# Fitting a minibinder to a Kaiserbacteria addiction module protein

This site asks a binder to handle several kinds of chemistry at once. The target, an addiction module protein from Candidatus Kaiserbacteria, presents helices that mix greasy and charged side chains, joined by a loop with backbone groups available for hydrogen bonding.

Target sequence: MTKTISLVLKKISKLPLATQDEIGFEILDRIAAWEELREKIAVGIRELDAGLGRPLNRKTLIAEFRKRHAKRKK

Starting 71-residue minibinder: SSSEAQERAFSFLRRAADFIDEAAERLGEGADEFVDRQYERLIRAAERAIGDPEEVRRIARRALEEILEEI

In silico complex, binder last:
């Protein structure tokens, strides 16, 4: 457990109980989203190992990747 | 055919890119170097791996494994 998380828990414990629950549910939702992503990736690896997928055009794919990559650099 | 197998292998790269984008959203700006490295890997694979669908699949698989290690 990091020092930041320990501090967060100490601060949350002093808030009204309803506020503690609101924050707790937001944290649980975020954790669930991370767990869902890990599960999706695990499934994706199994699909790759099984050779599953739809054909894609190479040049279209490269253009799409360059567009996505450039968008993130903004 | 081998052409269809190659085109199907490209779907693995696209799926890896989808996961890279989703992971980057959760990791924020601290993951910019990781994201750039993964996209360069995928672009290189698409440009260079025309003749070997199995190599493309291995590259996509490695990208997914690195995302799991990052998150």
């Amino acid at each position: 457990m990091t020092k930041t998380i320990s501090l967060v828990l100490k601060k949350i414990s002093k808030l009204p109980l309803a506020t503690q629950d609101e924050i707790g549910f937001e944290i649980l939702d975020r954790i669930a989203a991370w767990e869902e992503l890990r599960e999706k990736i695990a499934v994706g690896i199994r699909e790759l190992d099984a050779g599953l997928g739809r054909p894609l055009n190479r040049k279209t794919l490269i253009a799409e990747f360059r567009k996505r990559h450039a968008k993130r650099k903004k | 055919s081998s052409s269809e197998a190659q085109e199907r292998a490209f779907s693995f790269l696209r799926r890896a890119a989808d996961f890279i984008d989703e992971a980057a959203e959760r990791l924020g700006e601290g993951a910019d170097e990781f994201v750039d490295r993964q996209y360069e890997r995928l672009i290189r694979a698409a440009e260079r791996a025309i003749g070997d669908p199995e190599e493309v699949r291995r590259i996509a698989r490695r990208a997914l494994e690195e995302i799991l290690e990052e998150i």

All structures and binding outcomes here are computed estimates, and none has been measured. Every mutation is in the binder, and each round is compared with the current lead, initially the starting design.

## Round 1: phenylalanine 12 to isoleucine, aspartate 21 to tryptophan

The predicted outcome is a large loss of affinity. Binder Phe12 originally rests against target Leu48, Gly51 and Leu52, while binder Asp21 forms a salt bridge with target Arg68. The mutant cannot be placed reliably, so lost ring packing and a lost charge pair are only plausible causes. The starting design stays.

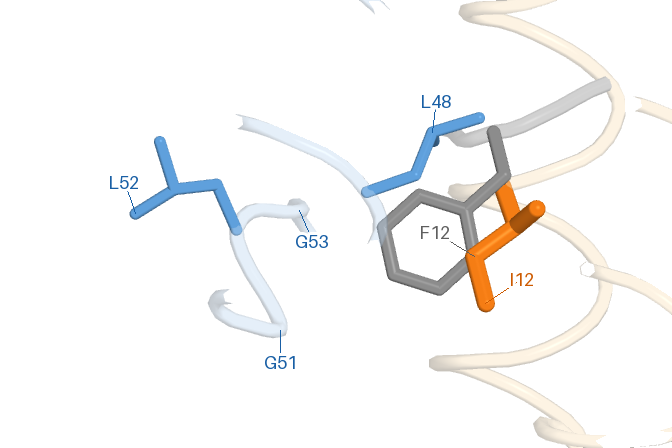
Phenylalanine 12 (gray) to isoleucine (orange), with target Leu48, Gly51, Leu52 and Gly53 in blue. In every panel, a dashed line is a polar contact in that particular model; the discussion ignores those that don't recur across predictions.

## Round 2: glutamate 7 to phenylalanine, alanine 46 to tyrosine

When these mutations are introduced, the modelled complex is much weaker. Binder position 7 still touches target Pro55 but loses its backbone hydrogen bond to target Leu56. Binder Tyr46 lies against target Arg58 and Ile62, while neighboring binder Glu47 loses contact with that isoleucine. The bulky rings may shift how the helices sit, and neither is kept.

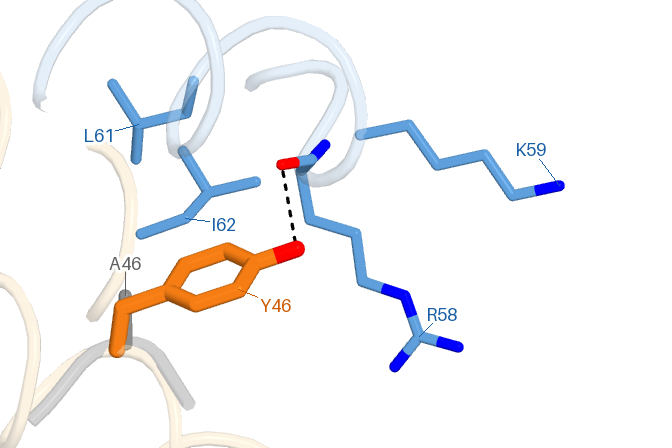
Alanine 46 to tyrosine, beside target Arg58, Leu61 and Ile62.

## Round 3: phenylalanine 10 to leucine, leucine 64 to phenylalanine

Per the model, this pair probably boosts affinity. Binder Leu10 keeps the contacts with target Arg58 and Leu61 and adds Leu56. Binder Phe64 retains target Ile41, Ile45 and Leu48 and also reaches Gly44.

A glycine leaves a hollow among larger side chains on a helix, which a flat ring may fill better than leucine does. The two contributions cannot be separated, and both mutations enter the current lead.

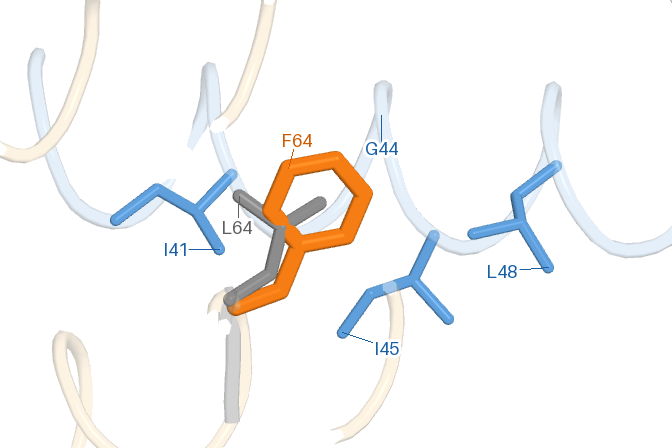
Leucine 64 to phenylalanine, beside target Ile41, Gly44, Ile45 and Leu48.

## Round 4: glutamate 7 to methionine, valine 35 to glutamate

The prediction is essentially no change in affinity. Binder Met7 preserves the packing against target Pro55 and Leu56, along with the backbone hydrogen bond. Binder Glu35 adds a salt bridge to target Arg72, which valine already touched. Exposed charge pairs often barely repay the cost of shedding water, which may apply here. Neither mutation is retained.

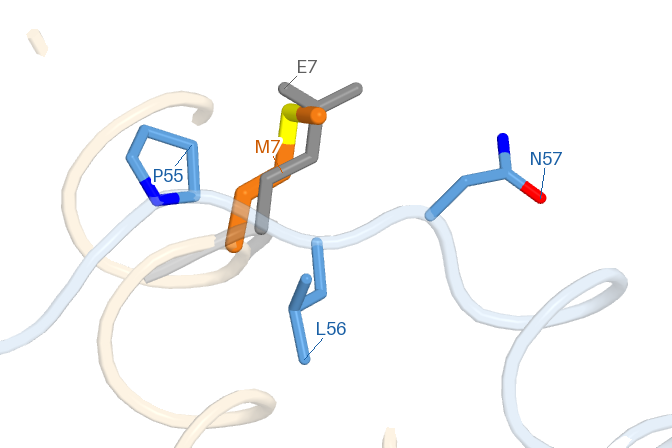
Glutamate 7 to methionine, near target Pro55, Leu56 and Asn57.

## Round 5: arginine 8 to tryptophan, isoleucine 71 to valine

With these two in place, the predicted complex is weaker. Binder Arg8 hydrogen bonds to the backbone of target Gly53, and tryptophan gives up both that bond and the contact with target Pro55. The shorter binder Val71 stops packing against target Arg38, though its backbone bond survives. Either loss could matter, and the current lead stands.

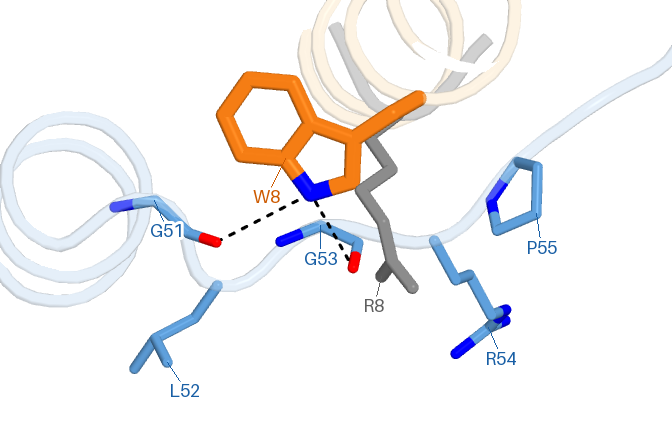
Arginine 8 to tryptophan, along target residues Gly51 to Pro55.

## Round 6: phenylalanine 12 to isoleucine, aspartate 18 to serine

According to the model, this pair probably lowers affinity sharply. In the current lead, binder Phe12 touches target Glu47, Leu48 and Gly53, and binder Asp18 pairs with target Arg68. No dependable bound structure emerges. As in round 1, a ring and an acid disappear together, so their effects remain entangled. Both mutations are dropped.

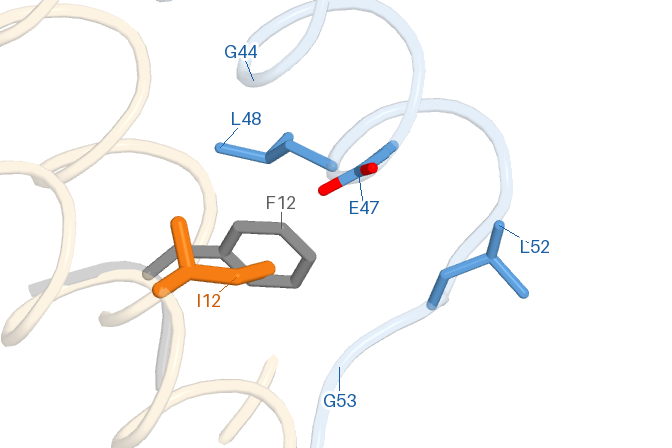
Phenylalanine 12 to isoleucine, near target Glu47, Leu48 and Gly53.

## Round 7: phenylalanine 12 to lysine, glutamate 22 to leucine, aspartate 36 to serine, tyrosine 39 to histidine

The computed outcome is a large loss of affinity. Besides putting a charge in place of binder Phe12, the set removes the acid facing target Lys40, shortens the hydrogen bond partner of target His69, and shrinks the ring covering target Phe65, Arg68 and His69. The new arrangement is too uncertain to assign blame, and nothing carries forward.

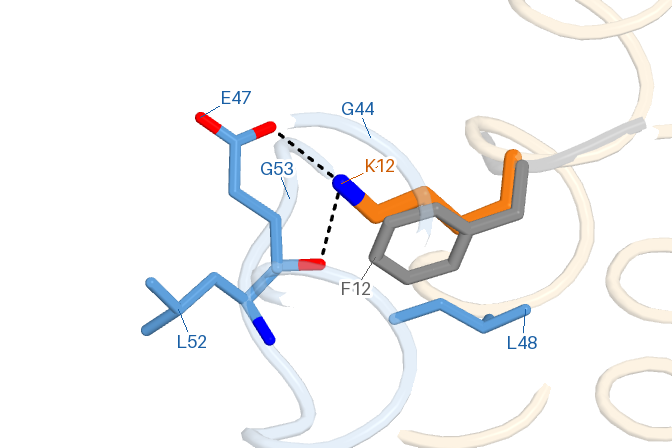
Phenylalanine 12 to lysine, near target Glu47, Leu48 and Gly53.

## Round 8: glutamate 7 to arginine, leucine 10 to tyrosine

When both are introduced, the modelled complex is about as tight as before. Binder Arg7 keeps the same loop contacts despite the charge reversal, suggesting that backbone placement matters more than charge there. Binder Tyr10 retains target Arg58 and Leu61 but loses Leu56, perhaps offset by new contacts such as binder Ala49 against target Arg58. The current lead is unchanged.

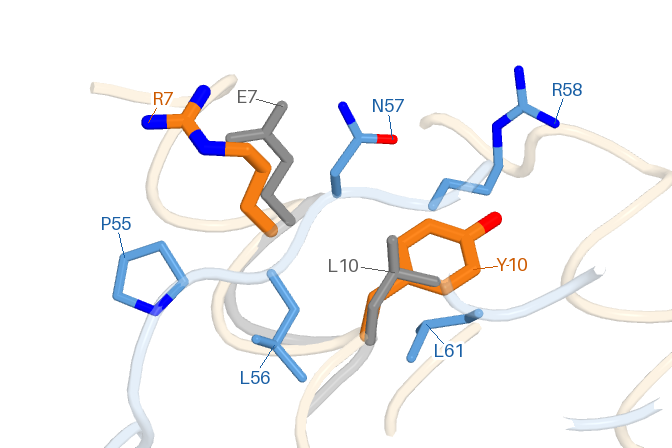
Leucine 10 to tyrosine and glutamate 7 to arginine, with target Pro55, Leu56, Arg58 and Leu61.

## Round 9: arginine 8 to methionine, leucine 10 to alanine, leucine 42 to tyrosine, leucine 68 to isoleucine

The model indicates that this set probably lowers affinity greatly. Binder Ala10 only grazes target Leu56, Arg58 and Leu61, and binder Met8 lacks the hydrogen bond to target Gly53. Binder Ile68 loses target Arg38, while binder Tyr42 stays against target Phe65. Thinner packing and the missing bond are likely contributors, and the set is discarded.

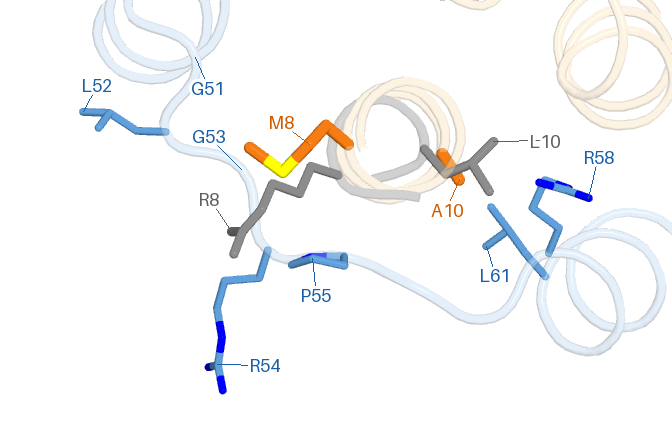
Arginine 8 to methionine and leucine 10 to alanine, with target Gly53, Pro55, Arg58 and Leu61.

## Round 10: glutamate 7 to aspartate, leucine 10 to isoleucine, leucine 27 to methionine, alanine 46 to leucine

The predicted result is a loss of affinity. Binder Asp7 stops packing against target Leu56, and binder Ile10 keeps only target Arg58, possibly because branching near the backbone limits its reach. Binder Met27 still meets target Trp34. Binder Leu46 gains packing with target Arg58, Leu61 and Phe65, apparently too little to compensate. None is adopted.

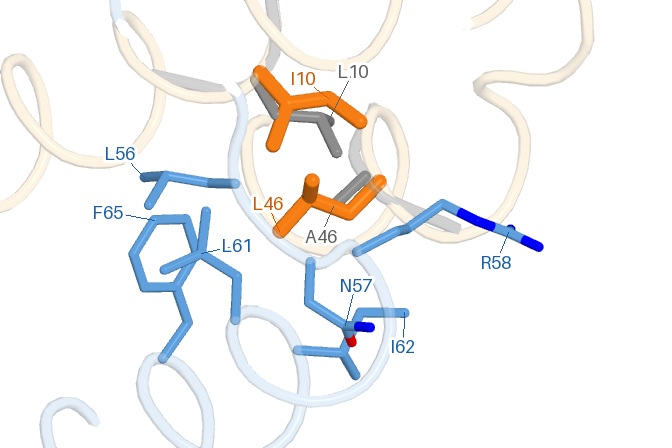
Alanine 46 to leucine and leucine 10 to isoleucine, with target Leu56, Arg58, Leu61, Ile62 and Phe65.

## Round 11: arginine 14 to valine, glutamate 22 to tryptophan, arginine 61 to leucine, leucine 68 to tyrosine

With all four introduced, the complex is expected to be far weaker. Binder Arg14, Glu22 and Arg61 form salt bridges with target Glu64, Lys40 and Asp49 respectively, and binder Leu68 sits against target Arg38 and Ile41. Stripping those charges together may cost the binder its alignment, though there is no trustworthy structure to check. The current lead remains.

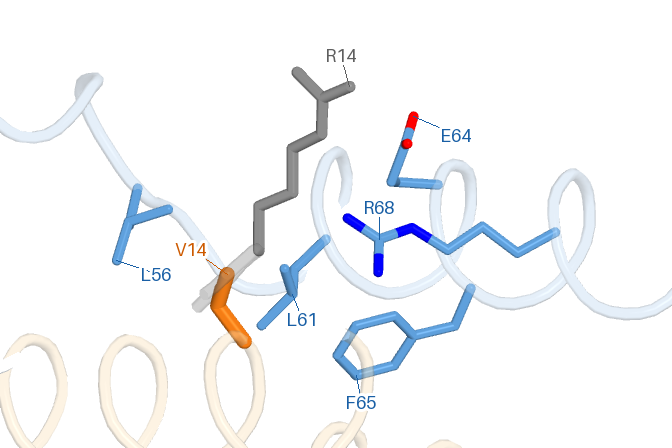
Arginine 14 to valine, near target Leu56, Leu61, Glu64 and Arg68.

## Round 12: glutamate 4 to methionine, isoleucine 50 to leucine

Per the model, these mutations probably leave affinity about the same. Binder Met4 makes fuller contact with target Pro55, while binder Leu50 loses a faint contact with target Arg58. Both changes seem too peripheral to matter, and neither is kept.

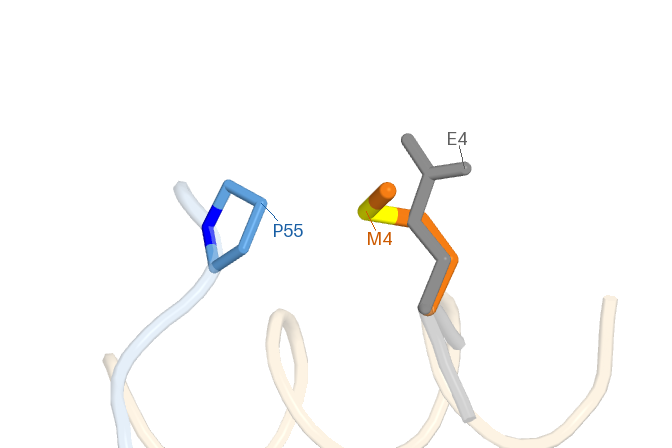
Glutamate 4 to methionine, beside target Pro55.

## Round 13: phenylalanine 12 to histidine, alanine 60 to valine

The computed result is a loss of affinity. Binder His12 keeps target Glu47 and Leu48, trading contact with target Gly53 for a hydrogen bond to the Leu52 backbone. Binder Val60 presses against target Leu48, which alanine only brushed. These contacts do not explain the decline, and the pair is set aside.

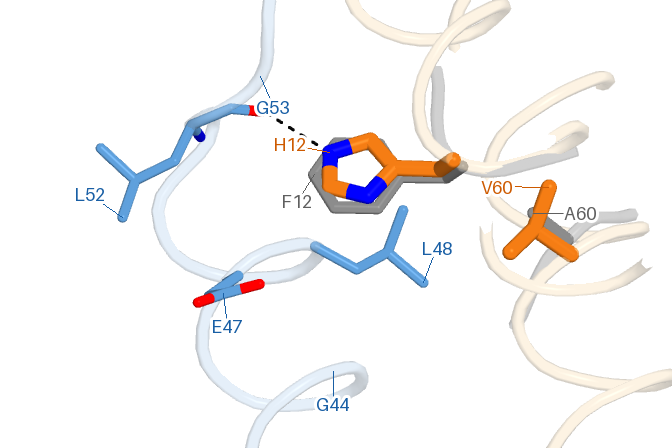
Phenylalanine 12 to histidine and alanine 60 to valine, with target Glu47, Leu48 and Leu52.

## Round 14: phenylalanine 12 to serine, arginine 61 to valine

When this pair goes in, the predicted complex is much weaker. Both original side chains cover target Leu48, and binder Arg61 also pairs with target Asp49. The smaller replacements probably leave that patch uncovered, although their placement is unresolved. The current lead holds.

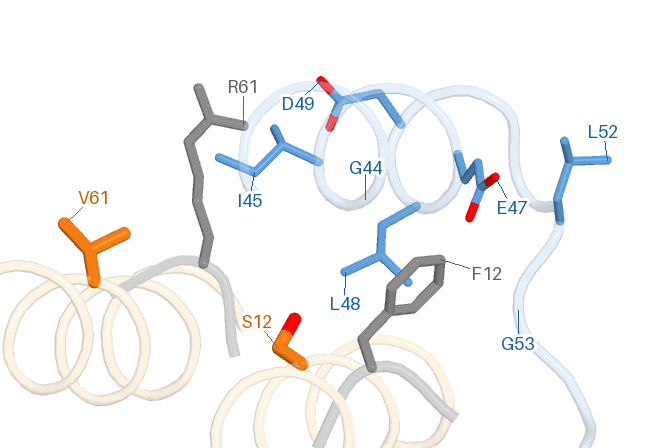
Phenylalanine 12 to serine and arginine 61 to valine, with target Glu47, Leu48 and Asp49.

## Round 15: glutamate 7 to arginine, phenylalanine 12 to lysine, alanine 17 to valine, tyrosine 39 to methionine

By the model's estimate, this set probably cuts affinity severely, and no convincing complex forms. Binder Arg7 appears tolerated in round 8, so suspicion falls on losing the ring at binder position 12, or on altering binder Ala17 and Tyr39, which both touch target Phe65. All four mutations are dropped.

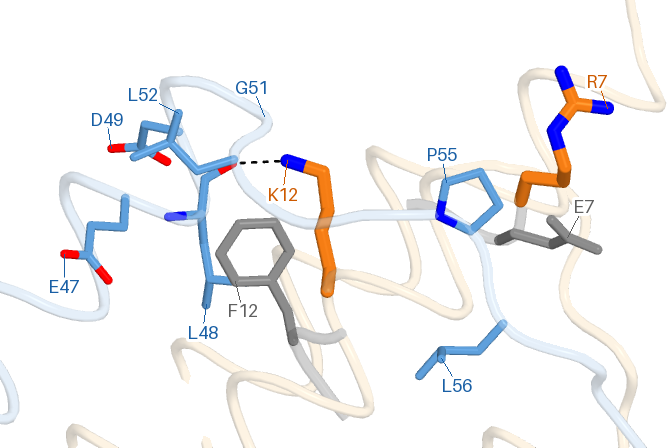
Phenylalanine 12 to lysine and glutamate 7 to arginine, with target Glu47, Leu48, Pro55 and Leu56.

## Round 16: arginine 8 to glutamate, glutamate 22 to lysine, glutamate 40 to aspartate, phenylalanine 64 to leucine

The predicted outcome is lower affinity. Binder Leu64 loses target Gly44 and Leu48, consistent with the ring being useful in round 3. However, binder Glu8 also loses the hydrogen bond to target Gly53, and binder Lys22 cannot pair with target Lys40. Binder position 40 only skims target His69 either way. The current lead is retained.

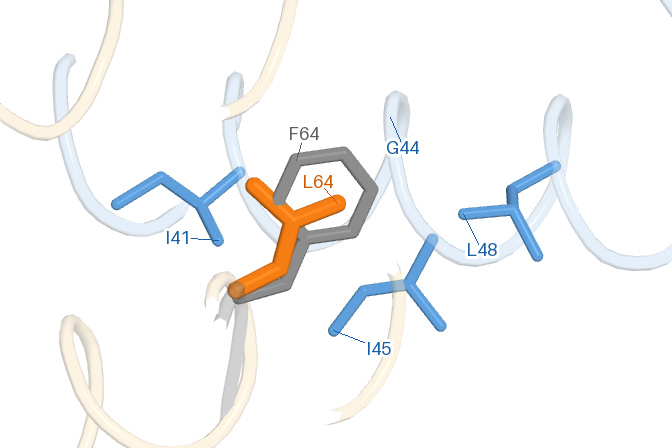
Phenylalanine 64 to leucine, beside target Ile41, Gly44, Ile45 and Leu48.

## Round 17: alanine 9 to proline, phenylalanine 12 to histidine, phenylalanine 19 to aspartate, isoleucine 50 to glutamate

When these four are introduced, the modelled complex is tighter. Binder His12 keeps target Glu47, Leu48 and Gly53, and both touches target Leu52 and hydrogen bonds to its backbone. Binder Glu50 turns a glancing contact with target Arg58 into a salt bridge. Binder Asp19 gives up target Ile41 but places a negative charge beside target Lys40, and binder Pro9 just reaches target Leu48.

Histidine also appears in the predicted loss of round 13, so its value may depend on its neighbors, or the gain may come from the other mutations. All four join the current lead.

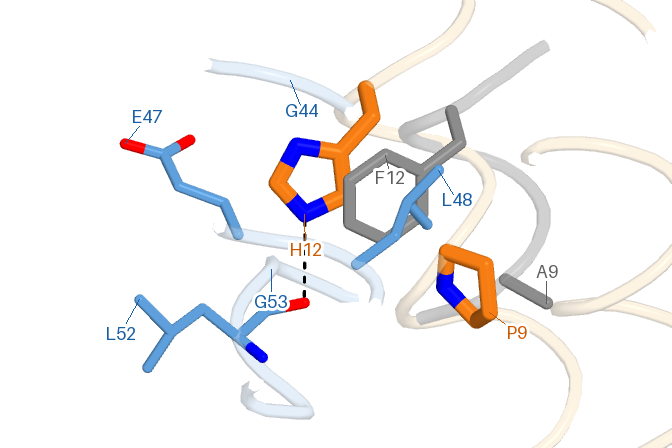
Phenylalanine 12 to histidine and alanine 9 to proline, with target Glu47, Leu48, Leu52 and Gly53.

## Round 18: arginine 8 to glutamate, isoleucine 71 to leucine

Per the model, this pair probably lowers affinity. Binder Arg8 lies along target Leu52, Gly53 and Arg54 and makes a backbone hydrogen bond to the last, whereas glutamate hardly engages the loop. Binder Glu7 also loses its hold on target Leu56. Binder Leu71 preserves the packing with target Trp34, Leu37 and Arg38, so the loosened loop is the likelier cause. Neither mutation is kept.

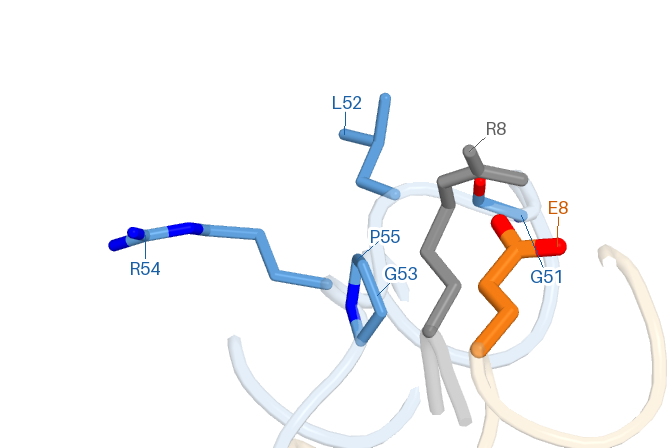
Arginine 8 to glutamate, along target residues Gly51 to Pro55.

## The resulting design and what the target wants

The best design comes from round 17 and is predicted to bind far better than the start. It carries Leu10 and Phe64 from round 3, plus Pro9, His12, Asp19 and Glu50.

Final sequence: SSSEAQERPLSHLRRAADDIDEAAERLGEGADEFVDRQYERLIRAAERAEGDPEEVRRIARRAFEEILEEI

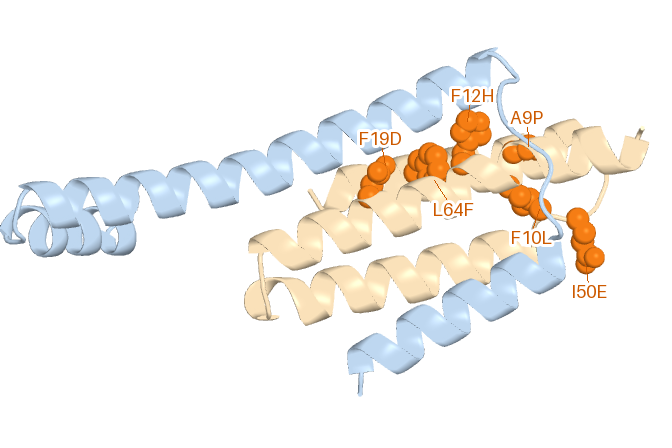
The final complex, with the target pale blue, the binder pale orange and side chains that differ from the start as orange spheres.

Every round combines mutations, so preferences at single positions are inferences. Around the target's loop, the predictions favor a binder with arginine at 8, a substantial side chain such as leucine at 10, and a flat ring at 12, either phenylalanine or, in a suitable setting, histidine. Binder position 7 appears to tolerate different charges if its packing and backbone bond with target Leu56 survive.

Along the helices, they favor binder Phe64 over target Gly44, binder Tyr39 against target Phe65, and binder Leu68 and Ile71 on the patch from target Trp34 to Ile41. Complementary charges surround this packing: binder Asp18 and Asp21 face target Arg68, while binder Glu22, Glu50 and Arg61 face target Lys40, Arg58 and Asp49 respectively.

The predictions argue against replacing binder Arg8, putting alanine or isoleucine at 10, removing the ring at 12, or trading several salt bridges for hydrophobic side chains at once.